The target is a lipid/polyisoprenoid-binding YceI-like domain-containing protein.

Target sequence: MEQLRICLGILAWLVFGNTVSGQSHFIARDGMIHFKSDAPLELIEARSEHLSGVLQPESDGFAFSVDIRSFQGFNSPLQREHFNENYLESRRFPRATFTGKIIEDIDFSEPGSYEVRAKGQLEVHGVRQERIIKGRLDIGKDGIRISAAFSVLLEDHQISIPQIVYQKIAEEILVDLNINLRPLEAK

Starting antibody Fv, numbered sequentially along each chain: VH: EVQLVESGGGLVQPGGSLRLSCAASGFKLYLDYMNWVRQAPGKGLEWVGQIKSIAEEGTTHYAESVKGRFTISRDDSKNSLYLQMNSLKTEDTAVYYCAREALFTSIPSEYWGQGTTVTVSS VL: DIVMTQTPLSLSVTPGQPASISCKSSQSLLYDGEYSLLNWVLQKPGQSPQRLIYEVSYRFSGVPDRFSGSGSGTDFTLKISRVEAEDVGVYYCMQDLSNITFGQGTKLEIK

Backbone model:
Amino acid sequence: MEQLRICLGILAWLVFGNTVSGQSHFIARDGMIHFKSDAPLELIEARSEHLSGVLQPESDGFAFSVDIRSFQGFNSPLQREHFNENYLESRRFPRATFTGKIIEDIDFSEPGSYEVRAKGQLEVHGVRQERIIKGRLDIGKDGIRISAAFSVLLEDHQISIPQIVYQKIAEEILVDLNINLRPLEAK
Amino acid sequence: EVQLVESGGGLVQPGGSLRLSCAASGFKLYLDYMNWVRQAPGKGLEWVGQIKSIAEEGTTHYAESVKGRFTISRDDSKNSLYLQMNSLKTEDTAVYYCAREALFTSIPSEYWGQGTTVTVSS
Amino acid sequence: DIVMTQTPLSLSVTPGQPASISCKSSQSLLYDGEYSLLNWVLQKPGQSPQRLIYEVSYRFSGVPDRFSGSGSGTDFTLKISRVEAEDVGVYYCMQDLSNITFGQGTKLEIK
């Protein structure tokens, strides 16, 4: 009868908190996330196979996290060490995270491919930035595959580039990810 | 604002049972690791157990002193954590804290409740 | 379980003077060969515990820089360069390499 969209944020929270038994979450801990710094004098790439993610369909809520120290690749072990110690300060700020909600009202019970906008807080190097990131949801019988590509400005997260390496590290970092979330029934 | 409020403490006889609750606000409890820690009167801190995040399927771990008698669970719809305590002993007398270990923040973060008192006495 | 042993168990300090607390673990706290998972926790009188330091030497937000941690493997130290009245309470070392365990606690008082 009352099919009003009261405050979406508050109502979504209440629905999430009140809809219980049999409600599915979609989870994974083995997602892929890759970044690329394409600078005039050097291309730097690194990848992690340990992107964690949670999606709750009832609230359209999501949370993603990756341990910065899980990134591998780079052009040398020393470069990886500088990434962790000098740029990301990964012992002070061990994780990068993105938490928020999908803007579109998706029927997760209906298989298909959906283009979505994820609005949330991107936290890197201890600095939060509100972002709207476009992604794709491929909903199937066995789960939800999520893919996205976006950029991160180092300046937005207070990551300084030393003058000596200015032409080897890009200010704009390209990120792409792919993760298969599987259903997990919440108790 | 993050808050954790424990409740359900009280006086109980040895061999009895009691269920403690920890109500969370300002974060989604299932995303994090949640711990129970206790402190007997005049004594130090003792870890009781932990429930892992939903991304780790909510697996639980317990101190040897309570294993088999205590059970940690959560109710995501009420954003609440529980400690079911069975076969209580006098040495279980303590203030019980719930504590949050945040996993979805770039900066390491934690929060403790104010505690609830359990007294096991005949 | 990993046993954590603190010394001293009680410490009385004149305001403005340094304090030092030792913690030894029954086995190495190294994670993945790289980082020791040793923490320091403070419980002020009448308050809930709060973590001061993680990974041996890294301070939580809001913790004054007069608190510093050091050590490796099985031997760790918490130092307070100049003790203030607000520093009174019980200090615990804590490991989270496995099932969490605490030291016995060190009570810090102002003389």
């Amino acid at each position: 009868m009352e099919q009003l969209r009261i405050c979406l944020g508050i109502l979504a929270w209440l629905v999430f908190g009140n809809t219980v038994s049999g409600q599915s979450h979609f989870i994974a801990r083995d997602g892929m996330i890759h970044f690329k710094s394409d600078a005039p004098l050097e291309l730097i790439e690194a990848r992690s196979e340990h992107l964690s993610g949670v999606l709750q369909p009832e609230s359209d809520g999501f949370a993603f996290s990756v341990d910065i120290r899980s990134f591998q690749g780079f052009n040398s072990p020393l470069q990886r060490e500088h990434f962790n110690e000098n740029y990301l300060e990964s012992r002070r700020f061990p994780r990068a995270t993105f938490t928020g909600k999908i803007i579109e009202d998706i029927d997760f019970s209906e298989p298909g491919s959906y283009e979505v906008r994820a609005k949330g807080q991107l936290e890197v190097h201890g600095v939060r930035q509100e972002r709207i990131i476009k992604g794709r949801l491929d909903i199937g019988k066995d789960g939800i595959r999520i893919s996205a590509a976006f950029s991160v400005l180092l300046e937005d997260h207070q990551i300084s580039i030393p003058q000596i390496v200015y032409q080897k590290i890009a200010e704009e970092i390209l990120v792409d990810l792919n993760i298969n979330l599987r259903p997990l029934e919440a108790k | 604002e993050v808050q954790l409020v424990e409740s359900g403490g009280g006086l109980v006889q040895p061999g009895g049972s009691l269920r403690l609750s920890c109500a969370a606000s300002g974060f989604k409890l299932y995303l994090d690791y949640m711990n129970w820690v206790r402190q007997a009167p005049g004594k130090g801190l003792e870890w009781v157990g932990q429930i892992k995040s939903i991304a780790e399927e909510g697996t639980t771990h317990y101190a040897e002193s309570v294993k088999g008698r205590f059970t940690i669970s959560r109710d995501d719809s009420k954003n609440s954590l529980y400690l079911q305590m069975n076969s209580l002993k006098t040495e279980d007398t303590a203030v019980y804290y719930c504590a949050r270990e945040a996993l979805f923040t770039s900066i390491p973060s934690e929060y403790w409740g104010q505690g609830t008192t359990v007294t096991v006495s005949s | 379980d990993i046993v954590m042993t603190q010394t001293p168990l009680s410490l009385s300090v004149t305001p403005g003077q340094p304090a030092s607390i030792s913690c030894k673990s029954s086995q190495s706290l190294l994670y993945d060969g790289e980082y020791s998972l040793l923490n320091w926790v403070l419980q002020k009188p009448g308050q809930s515990p709060q973590r001061l330091i993680y990974e041996v030497s890294y301070r939580f937000s809001g913790v004054p820089d007069r608190f510093s941690g050091s050590g490796s493997g099985t031997d760790f130290t918490l130092k307070i360069s100049r003790v203030e009245a607000e520093d009174v309470g019980v200090y615990y070392c804590m490991q989270d390499l496995s099932n969490i365990t605490f030291g016995q606690g060190t009570k810090l008082e102002i003389k």

All structures and outcomes described here are computed predictions, and none has been verified by measurement.

## Heavy-chain K52M

Heavy-chain Lys52, in CDR-H2, has no steady contact with the target. Its substitution by methionine is predicted to be tolerated, with essentially no change, so the starting design remains the template, the best design so far on which the next variant is built. Met52 also makes no lasting contact, and elsewhere light-chain Tyr35 stops touching the target's Arg91. The positive charge at position 52 appears to matter little.

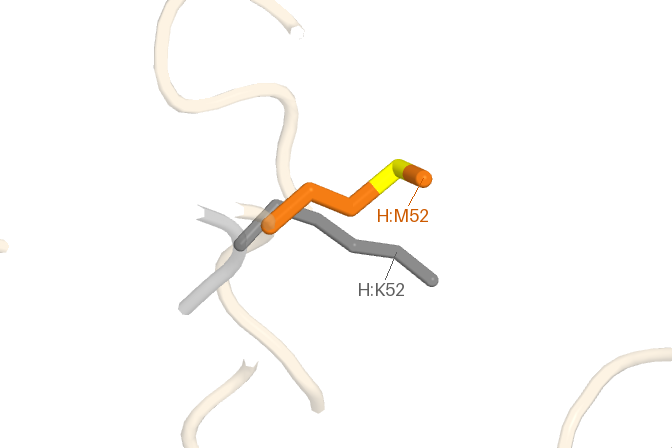
Heavy-chain K52M, with the old side chain gray and the new one orange; target residues, blue in close-ups, are too distant to be drawn here. Each close-up shows one of several predicted models, with close polar atoms joined by dashes; the description keeps to bonds found in a majority of the models.

## Heavy-chain S106V with light-chain Y58Q

Heavy-chain Ser106, in CDR-H3, hydrogen-bonds to the backbone of the target's Arg95 and Gly126, while its own backbone bonds to Glu123. Light-chain Tyr58, in CDR-L2, rests against the target's Arg91 and Arg92.

The pair is predicted to be severely damaging, and no reliable binding position emerges. Valine lacks serine's hydroxyl and glutamine lacks tyrosine's flat ring, so either loss could be responsible.

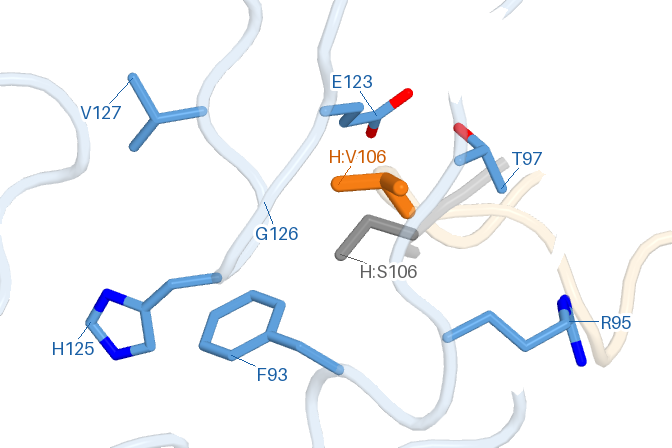
Heavy-chain S106V, laid onto the template's pose, among target residues including Arg95, Glu123 and Gly126.

## Heavy-chain L31V

Heavy-chain Leu31, in CDR-H1, touches Val54 and Ala63 on the target's strands. With valine here, the variant is expected to be a much weaker binder, and its placement on the target is uncertain. Valine is still hydrophobic, but it is shorter and branches closer to the backbone, so it may fail to reach these small side chains.

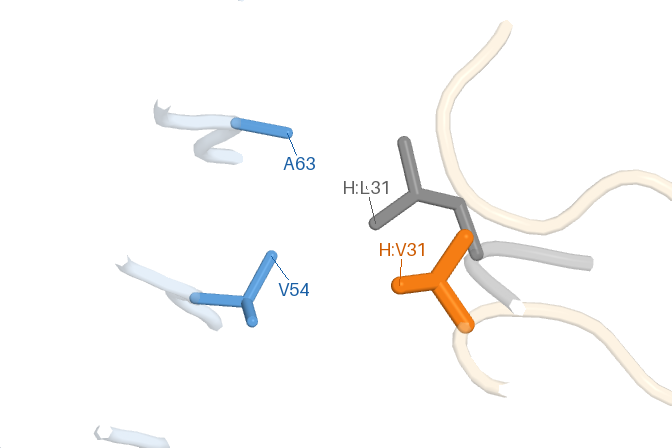
Heavy-chain L31V beside the target's Val54 and Ala63.

## Heavy-chain T105I with light-chain Y54A

Heavy-chain Thr105, in CDR-H3, hydrogen-bonds through its backbone to the target's Arg95. Light-chain Tyr54, a framework residue, lies against the target's Arg91 and bonds to the backbone of Arg91 and Arg92.

Together the substitutions are computed to be highly unfavorable, leaving no well-defined complex. Alanine cannot supply the tyrosine's hydrogen bonds, and isoleucine may fit poorly in threonine's place, but the two effects cannot be separated.

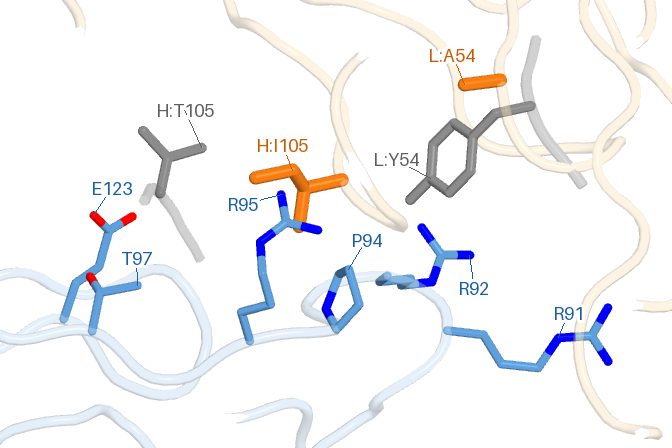
Heavy-chain T105I and light-chain Y54A, laid onto the template's pose, with target residues including Arg91, Arg92, Arg95 and Glu123.

## Heavy-chain E56D with light-chain Y31K

Heavy-chain Glu56, in CDR-H2, forms a salt bridge with the target's Arg29. Light-chain Tyr31, in CDR-L1, has no consistent partner on the target.

This variant is expected to be a stronger binder and becomes the template, carrying both substitutions forward. Asp56 keeps the salt bridge, and Lys31 gains no steady contact. The shorter acid may give up less flexibility on pairing, but the contacts do not explain the gain or show which substitution provides it.

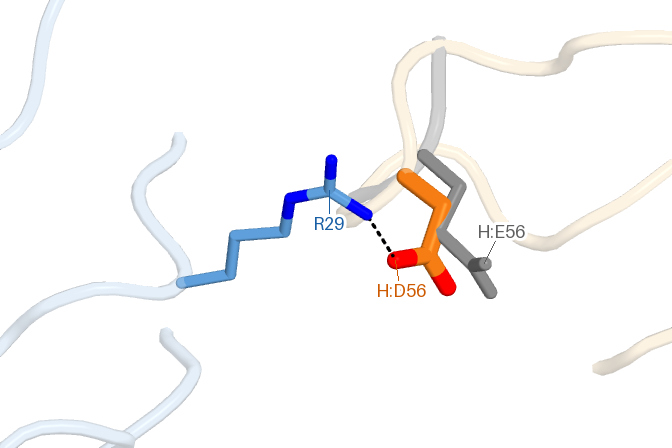
Heavy-chain E56D beside the target's Arg29.

## Heavy-chain D56N with light-chain Y58G

In the new template, heavy-chain Asp56 pairs with the target's Arg29, and light-chain Tyr58 leans on the target's Arg91. Replacing both is predicted to be very damaging, and the antibody can no longer be placed reliably. Asparagine keeps aspartate's size but drops its charge, while glycine removes a whole side chain and loosens the backbone. Either could undermine the interface.

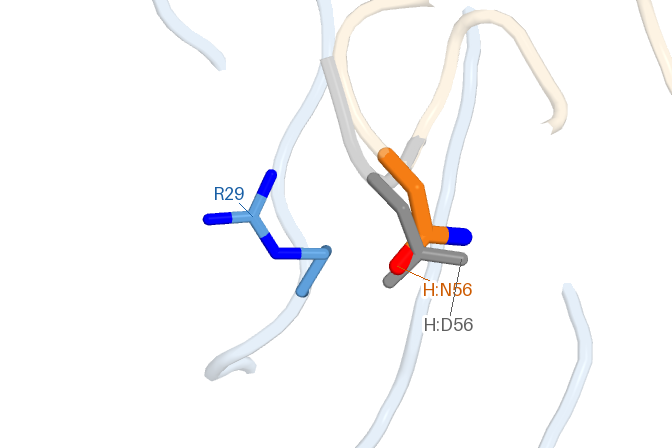
Heavy-chain D56N beside the target's Arg29.

## Heavy-chain D56R

This substitution reverses the charge of heavy-chain Asp56, the salt-bridge partner of the target's Arg29. The result is computed to be strongly unfavorable.

Arg56 still touches Arg29, bringing two positive charges together. The backbone of heavy-chain Ala55 gains a hydrogen bond to Arg29, and light-chain Glu34 loses a salt bridge to the target's Arg80. Exchanging attraction for repulsion is the likely main cost, consistent with both glutamate and aspartate being accepted here.

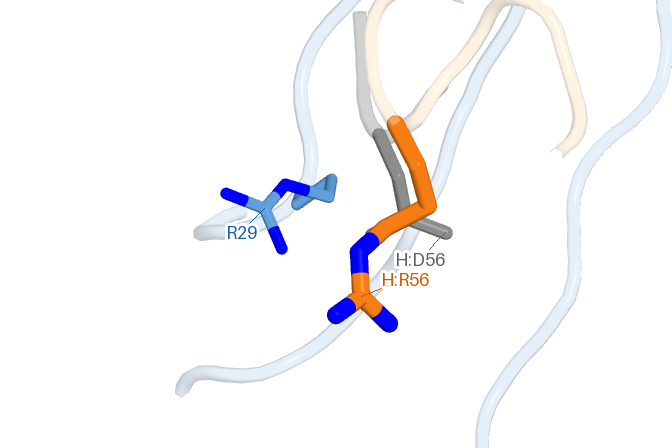
Heavy-chain D56R beside the target's Arg29.

## Heavy-chain S106M/P108Q

Within CDR-H3, Ser106 bonds to the target's Arg95, Glu123 and Gly126, and Pro108 sits against the target's Pro94. The double substitution is expected to give a much weaker binder, with no trustworthy arrangement of the complex. Methionine cannot reproduce the hydroxyl's bonds, and glutamine removes proline's restraint on the loop, so both may contribute.

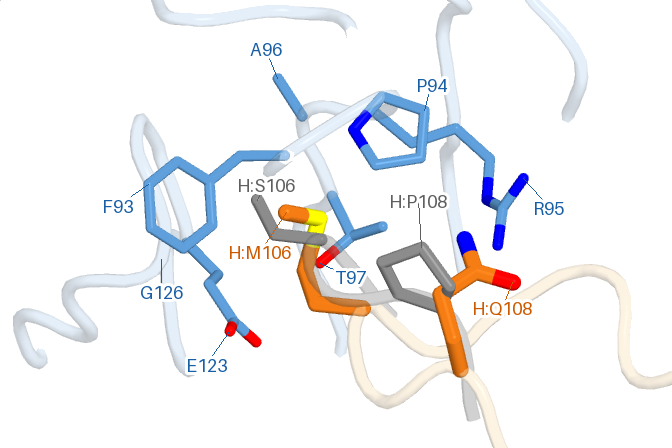
Heavy-chain S106M/P108Q with target residues including Pro94, Arg95, Glu123 and Gly126.

## Heavy-chain I107Y with light-chain E55L

Heavy-chain Ile107, in CDR-H3, contacts the target's Phe93 and Gly126. Light-chain Glu55, in CDR-L2, forms a salt bridge with the target's Arg69.

The combination is computed to be unfavorable. Tyr107 keeps only the Phe93 contact, and Leu55 loses the salt bridge and just grazes the target's Arg91. Light-chain Glu34 also loses its salt bridge to the target's Arg80, and light-chain Tyr54 its bond to the Arg91 backbone. Heavy-chain Tyr30 and Phe104 gain packing against the target's Gln56 and Thr99, respectively, but this apparently cannot offset the losses.

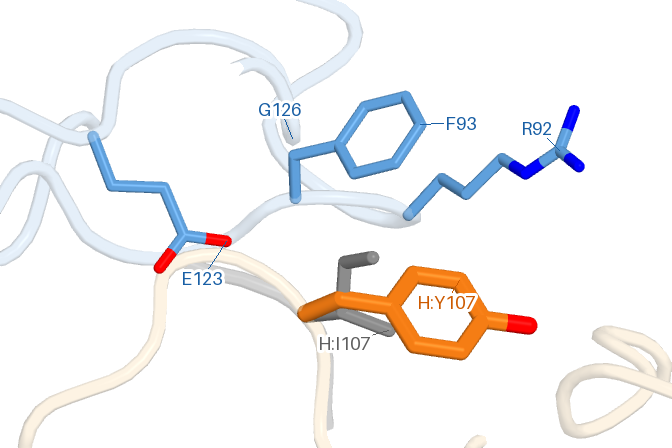
Heavy-chain I107Y with the target's Arg92, Phe93, Glu123 and Gly126.

## Heavy-chain I54W

Heavy-chain Ile54, in CDR-H2, nestles among the target's His25, Ile27, Val54 and Leu184. Tryptophan at this position is predicted to be highly damaging, and no dependable binding mode is found. The patch is largely hydrophobic, so the probable trouble is shape: a broad, rigid indole may not fit where isoleucine does.

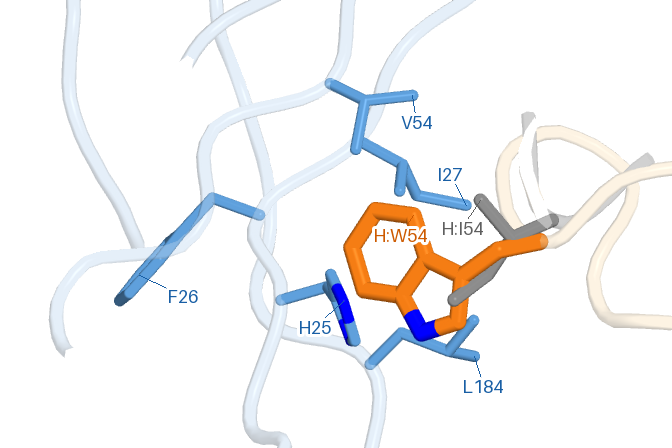
Heavy-chain I54W, laid onto the template's pose, with the target's His25, Phe26, Ile27, Val54 and Leu184.

## Heavy-chain S106W

Here heavy-chain Ser106, with its bonds to the target's Arg95, Glu123 and Gly126, is changed on its own. Tryptophan is computed to be very unfavorable and leaves the complex poorly defined. A substitution at this position is therefore enough to cause a large loss, probably because serine fits close to the target's backbone, where a double ring has little room.

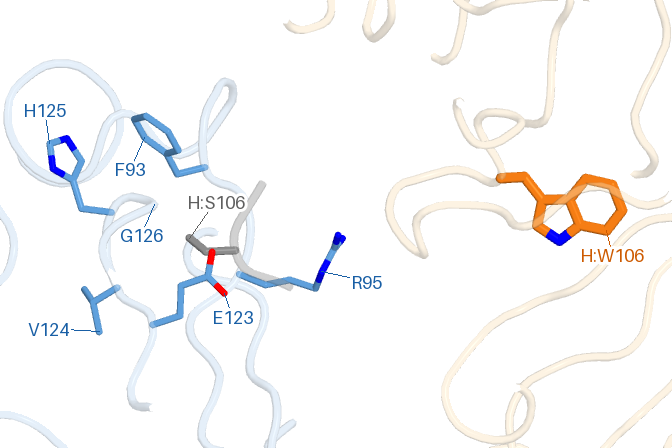
Heavy-chain S106W, laid onto the template's pose, with target residues including Phe93, Arg95, Glu123 and Gly126.

## Heavy-chain S106K

Lysine now replaces the same serine, putting a flexible, positive side chain near the target's Glu123. The variant is expected to be a far weaker binder, again without a clear position on the target. A nearby opposite charge does not guarantee a useful salt bridge. Taken with valine, methionine and tryptophan, this suggests that the site needs a small side chain able to hydrogen-bond at short range.

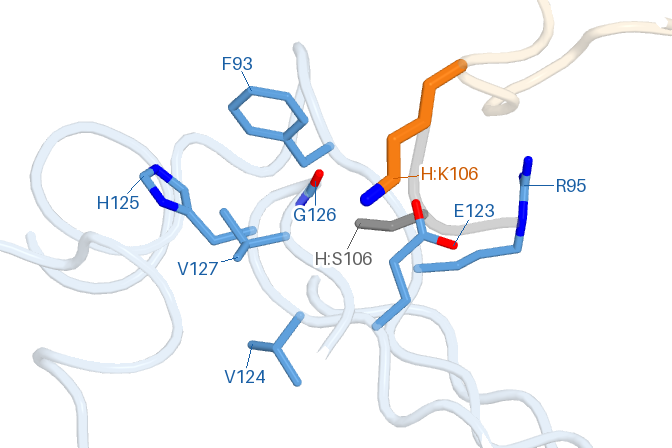
Heavy-chain S106K, laid onto the template's pose, with target residues including Arg95, Glu123, His125 and Gly126.

## Light-chain E55D

This substitution shortens light-chain Glu55, the salt-bridge partner of the target's Arg69, by one methylene group. It is predicted to be severely damaging, and no convincing complex results. Aspartate may be unable to carry the charge far enough. The same exchange was accepted at heavy-chain position 56, so whether a substitution is conservative depends on its surroundings.

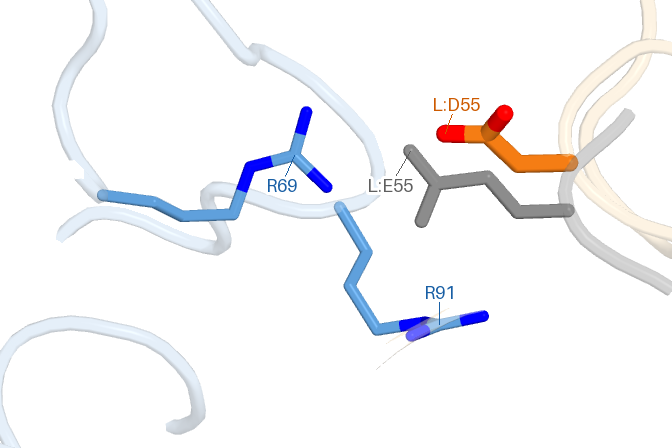
Light-chain E55D with the target's Arg69 and Arg91.

## Heavy-chain Y33D/F104L

Heavy-chain Tyr33, in CDR-H1, makes no persistent target contact. Heavy-chain Phe104, in CDR-H3, lies across the target's strand residues Ala63, Phe64 and Ser65.

The pair is predicted to be highly advantageous, and both substitutions join the template. Asp33 has no steady contact either, while Leu104 touches the target's Ala63 and Thr99. Heavy-chain Tyr30 gains a hydrogen bond to the target's His25. Heavy-chain Ser106 gains one to the target's Glu123 but loses its bond to the Arg95 backbone, and heavy-chain Leu31 loses contact with Ala63.

A smaller, nonaromatic side chain at 104 may let CDR-H3 settle more comfortably. However, Asp33 could act indirectly through charge or loop shape, so neither substitution can be credited alone.

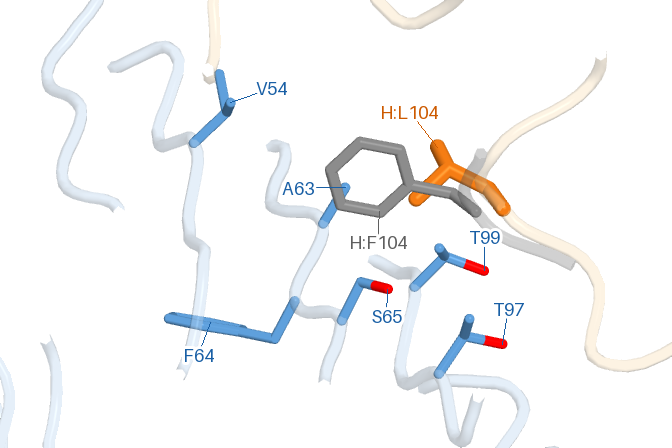
Heavy-chain F104L with target residues including Ala63, Phe64, Ser65 and Thr99.

## Heavy-chain L104M

Heavy-chain Leu104, which touches the target's Ala63 and Thr99, is replaced by methionine. The change is computed to be favorable, and this variant becomes the template.

Met104 keeps both contacts and also reaches the target's Phe64, Ser65 and Thr97. Heavy-chain Leu31 regains Ala63, and heavy-chain Thr105 forms a hydrogen bond to the target's Glu123, although heavy-chain Tyr30 loses its bond to His25. Methionine's flexible, unbranched chain probably follows the strand surface better than leucine's forked end.

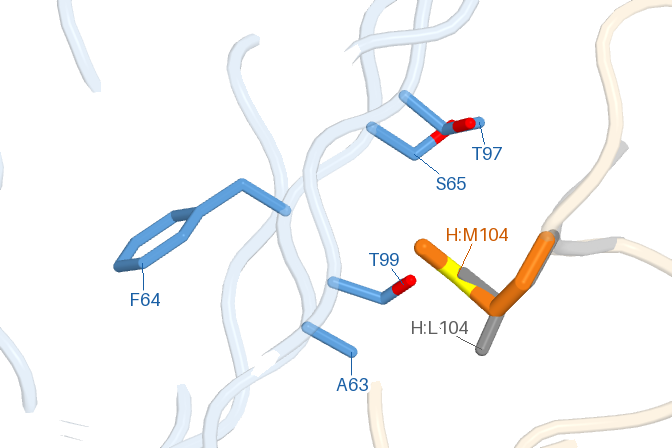
Heavy-chain L104M with the target's Ala63, Phe64, Ser65, Thr97 and Thr99.

## Heavy-chain A102I with light-chain Y58W

Heavy-chain Ala102, in CDR-H3, bonds through its backbone to the target's Arg95, and light-chain Tyr58 lies against the target's Arg91 and Arg92. Enlarging both is expected to produce a much weaker binder. Ile102 and Trp58 retain the same partners, so the contacts do not account for the loss. The added bulk might strain one or both loops.

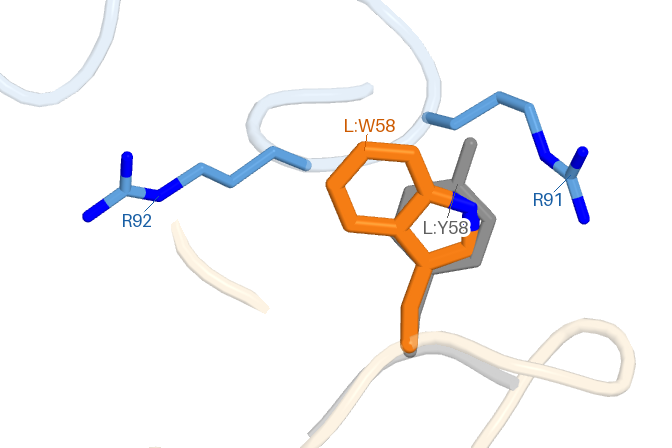
Light-chain Y58W with the target's Arg91 and Arg92.

## Heavy-chain I54Q with light-chain Y35D

Heavy-chain Ile54 contacts the target's His25, Ile27, Val54 and Leu184. Light-chain Tyr35, in CDR-L1, rests on the target's Arg69.

This variant is computed to be strongly unfavorable. Gln54 hydrogen-bonds to His25 and still touches Leu184, but loses Ile27 and Val54. Asp35 forms salt bridges with the target's Arg69 and Arg91. Heavy-chain Tyr30 picks up contact with Val54, while hydrogen bonds disappear between heavy-chain Thr105 and the target's Glu123, and between the backbone of light-chain Glu55 and Arg91. New polar contacts must repay the cost of shedding water, and here they may not make up for the lost packing.

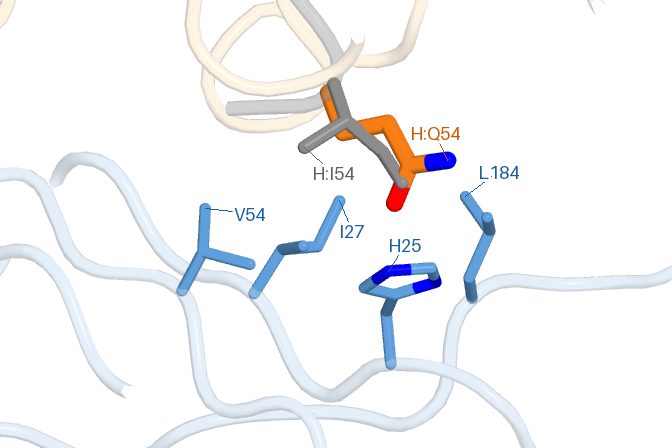
Heavy-chain I54Q with the target's His25, Ile27, Val54 and Leu184.

## The final design and what the target favors

The best design overall is the template reached with L104M. Relative to the start, it carries heavy-chain Y33D/E56D/F104M and light-chain Y31K. It is expected to be a much stronger binder, and its interface is modelled with confidence.

Final sequence: VH: EVQLVESGGGLVQPGGSLRLSCAASGFKLYLDDMNWVRQAPGKGLEWVGQIKSIADEGTTHYAESVKGRFTISRDDSKNSLYLQMNSLKTEDTAVYYCAREALMTSIPSEYWGQGTTVTVSS VL: DIVMTQTPLSLSVTPGQPASISCKSSQSLLKDGEYSLLNWVLQKPGQSPQRLIYEVSYRFSGVPDRFSGSGSGTDFTLKISRVEAEDVGVYYCMQDLSNITFGQGTKLEIK

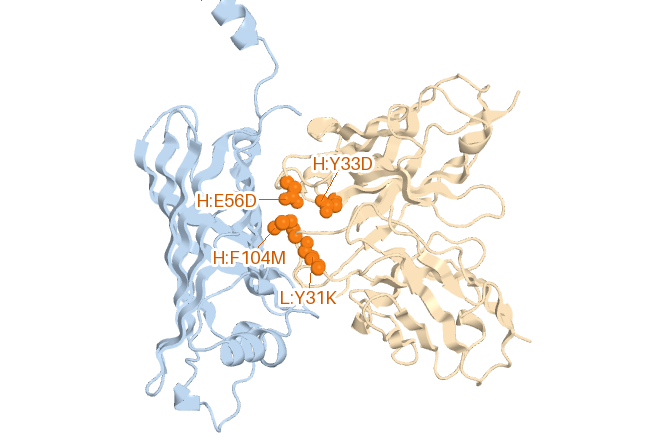
The whole final complex, with the target pale blue, the binder pale orange and the side chains that differ from the start as orange spheres.

The predictions favor a closely fitted CDR-H3. The backbones of heavy-chain residues 102, 103 and 105 bond to the target's Arg95, while Thr105 and Ser106 engage its Glu123, and Ser106 also its Gly126 backbone. Position 106 appears to need a small, hydroxyl-bearing side chain. Position 104 does best with flexible, hydrophobic methionine spread over the target's strands, and heavy-chain Ile107 and Pro108 cover the target's Phe93 and Pro94.

Elsewhere on the heavy chain, the predictions favor medium-sized aliphatic residues, Leu31 and Ile54, against the patch around the target's Val54, and an acid at 56 facing its Arg29. On the light chain, they favor the full length of Glu55 and the tyrosines at 35, 54 and 58 against the target's Arg69, Arg91 and Arg92, although those tyrosines are only ever replaced alongside another substitution. Heavy-chain Asp33 and light-chain Lys31 belong to improved variants, but their individual value is unknown.

The substitutions predicted to be worth avoiding are those that enlarge heavy-chain Ser106, put a bulky ring at heavy-chain 54, place a positive charge at heavy-chain 56, or shorten heavy-chain Leu31 or light-chain Glu55. Against this target, a side chain of suitable chemistry also appears to need the length and shape that fit its site.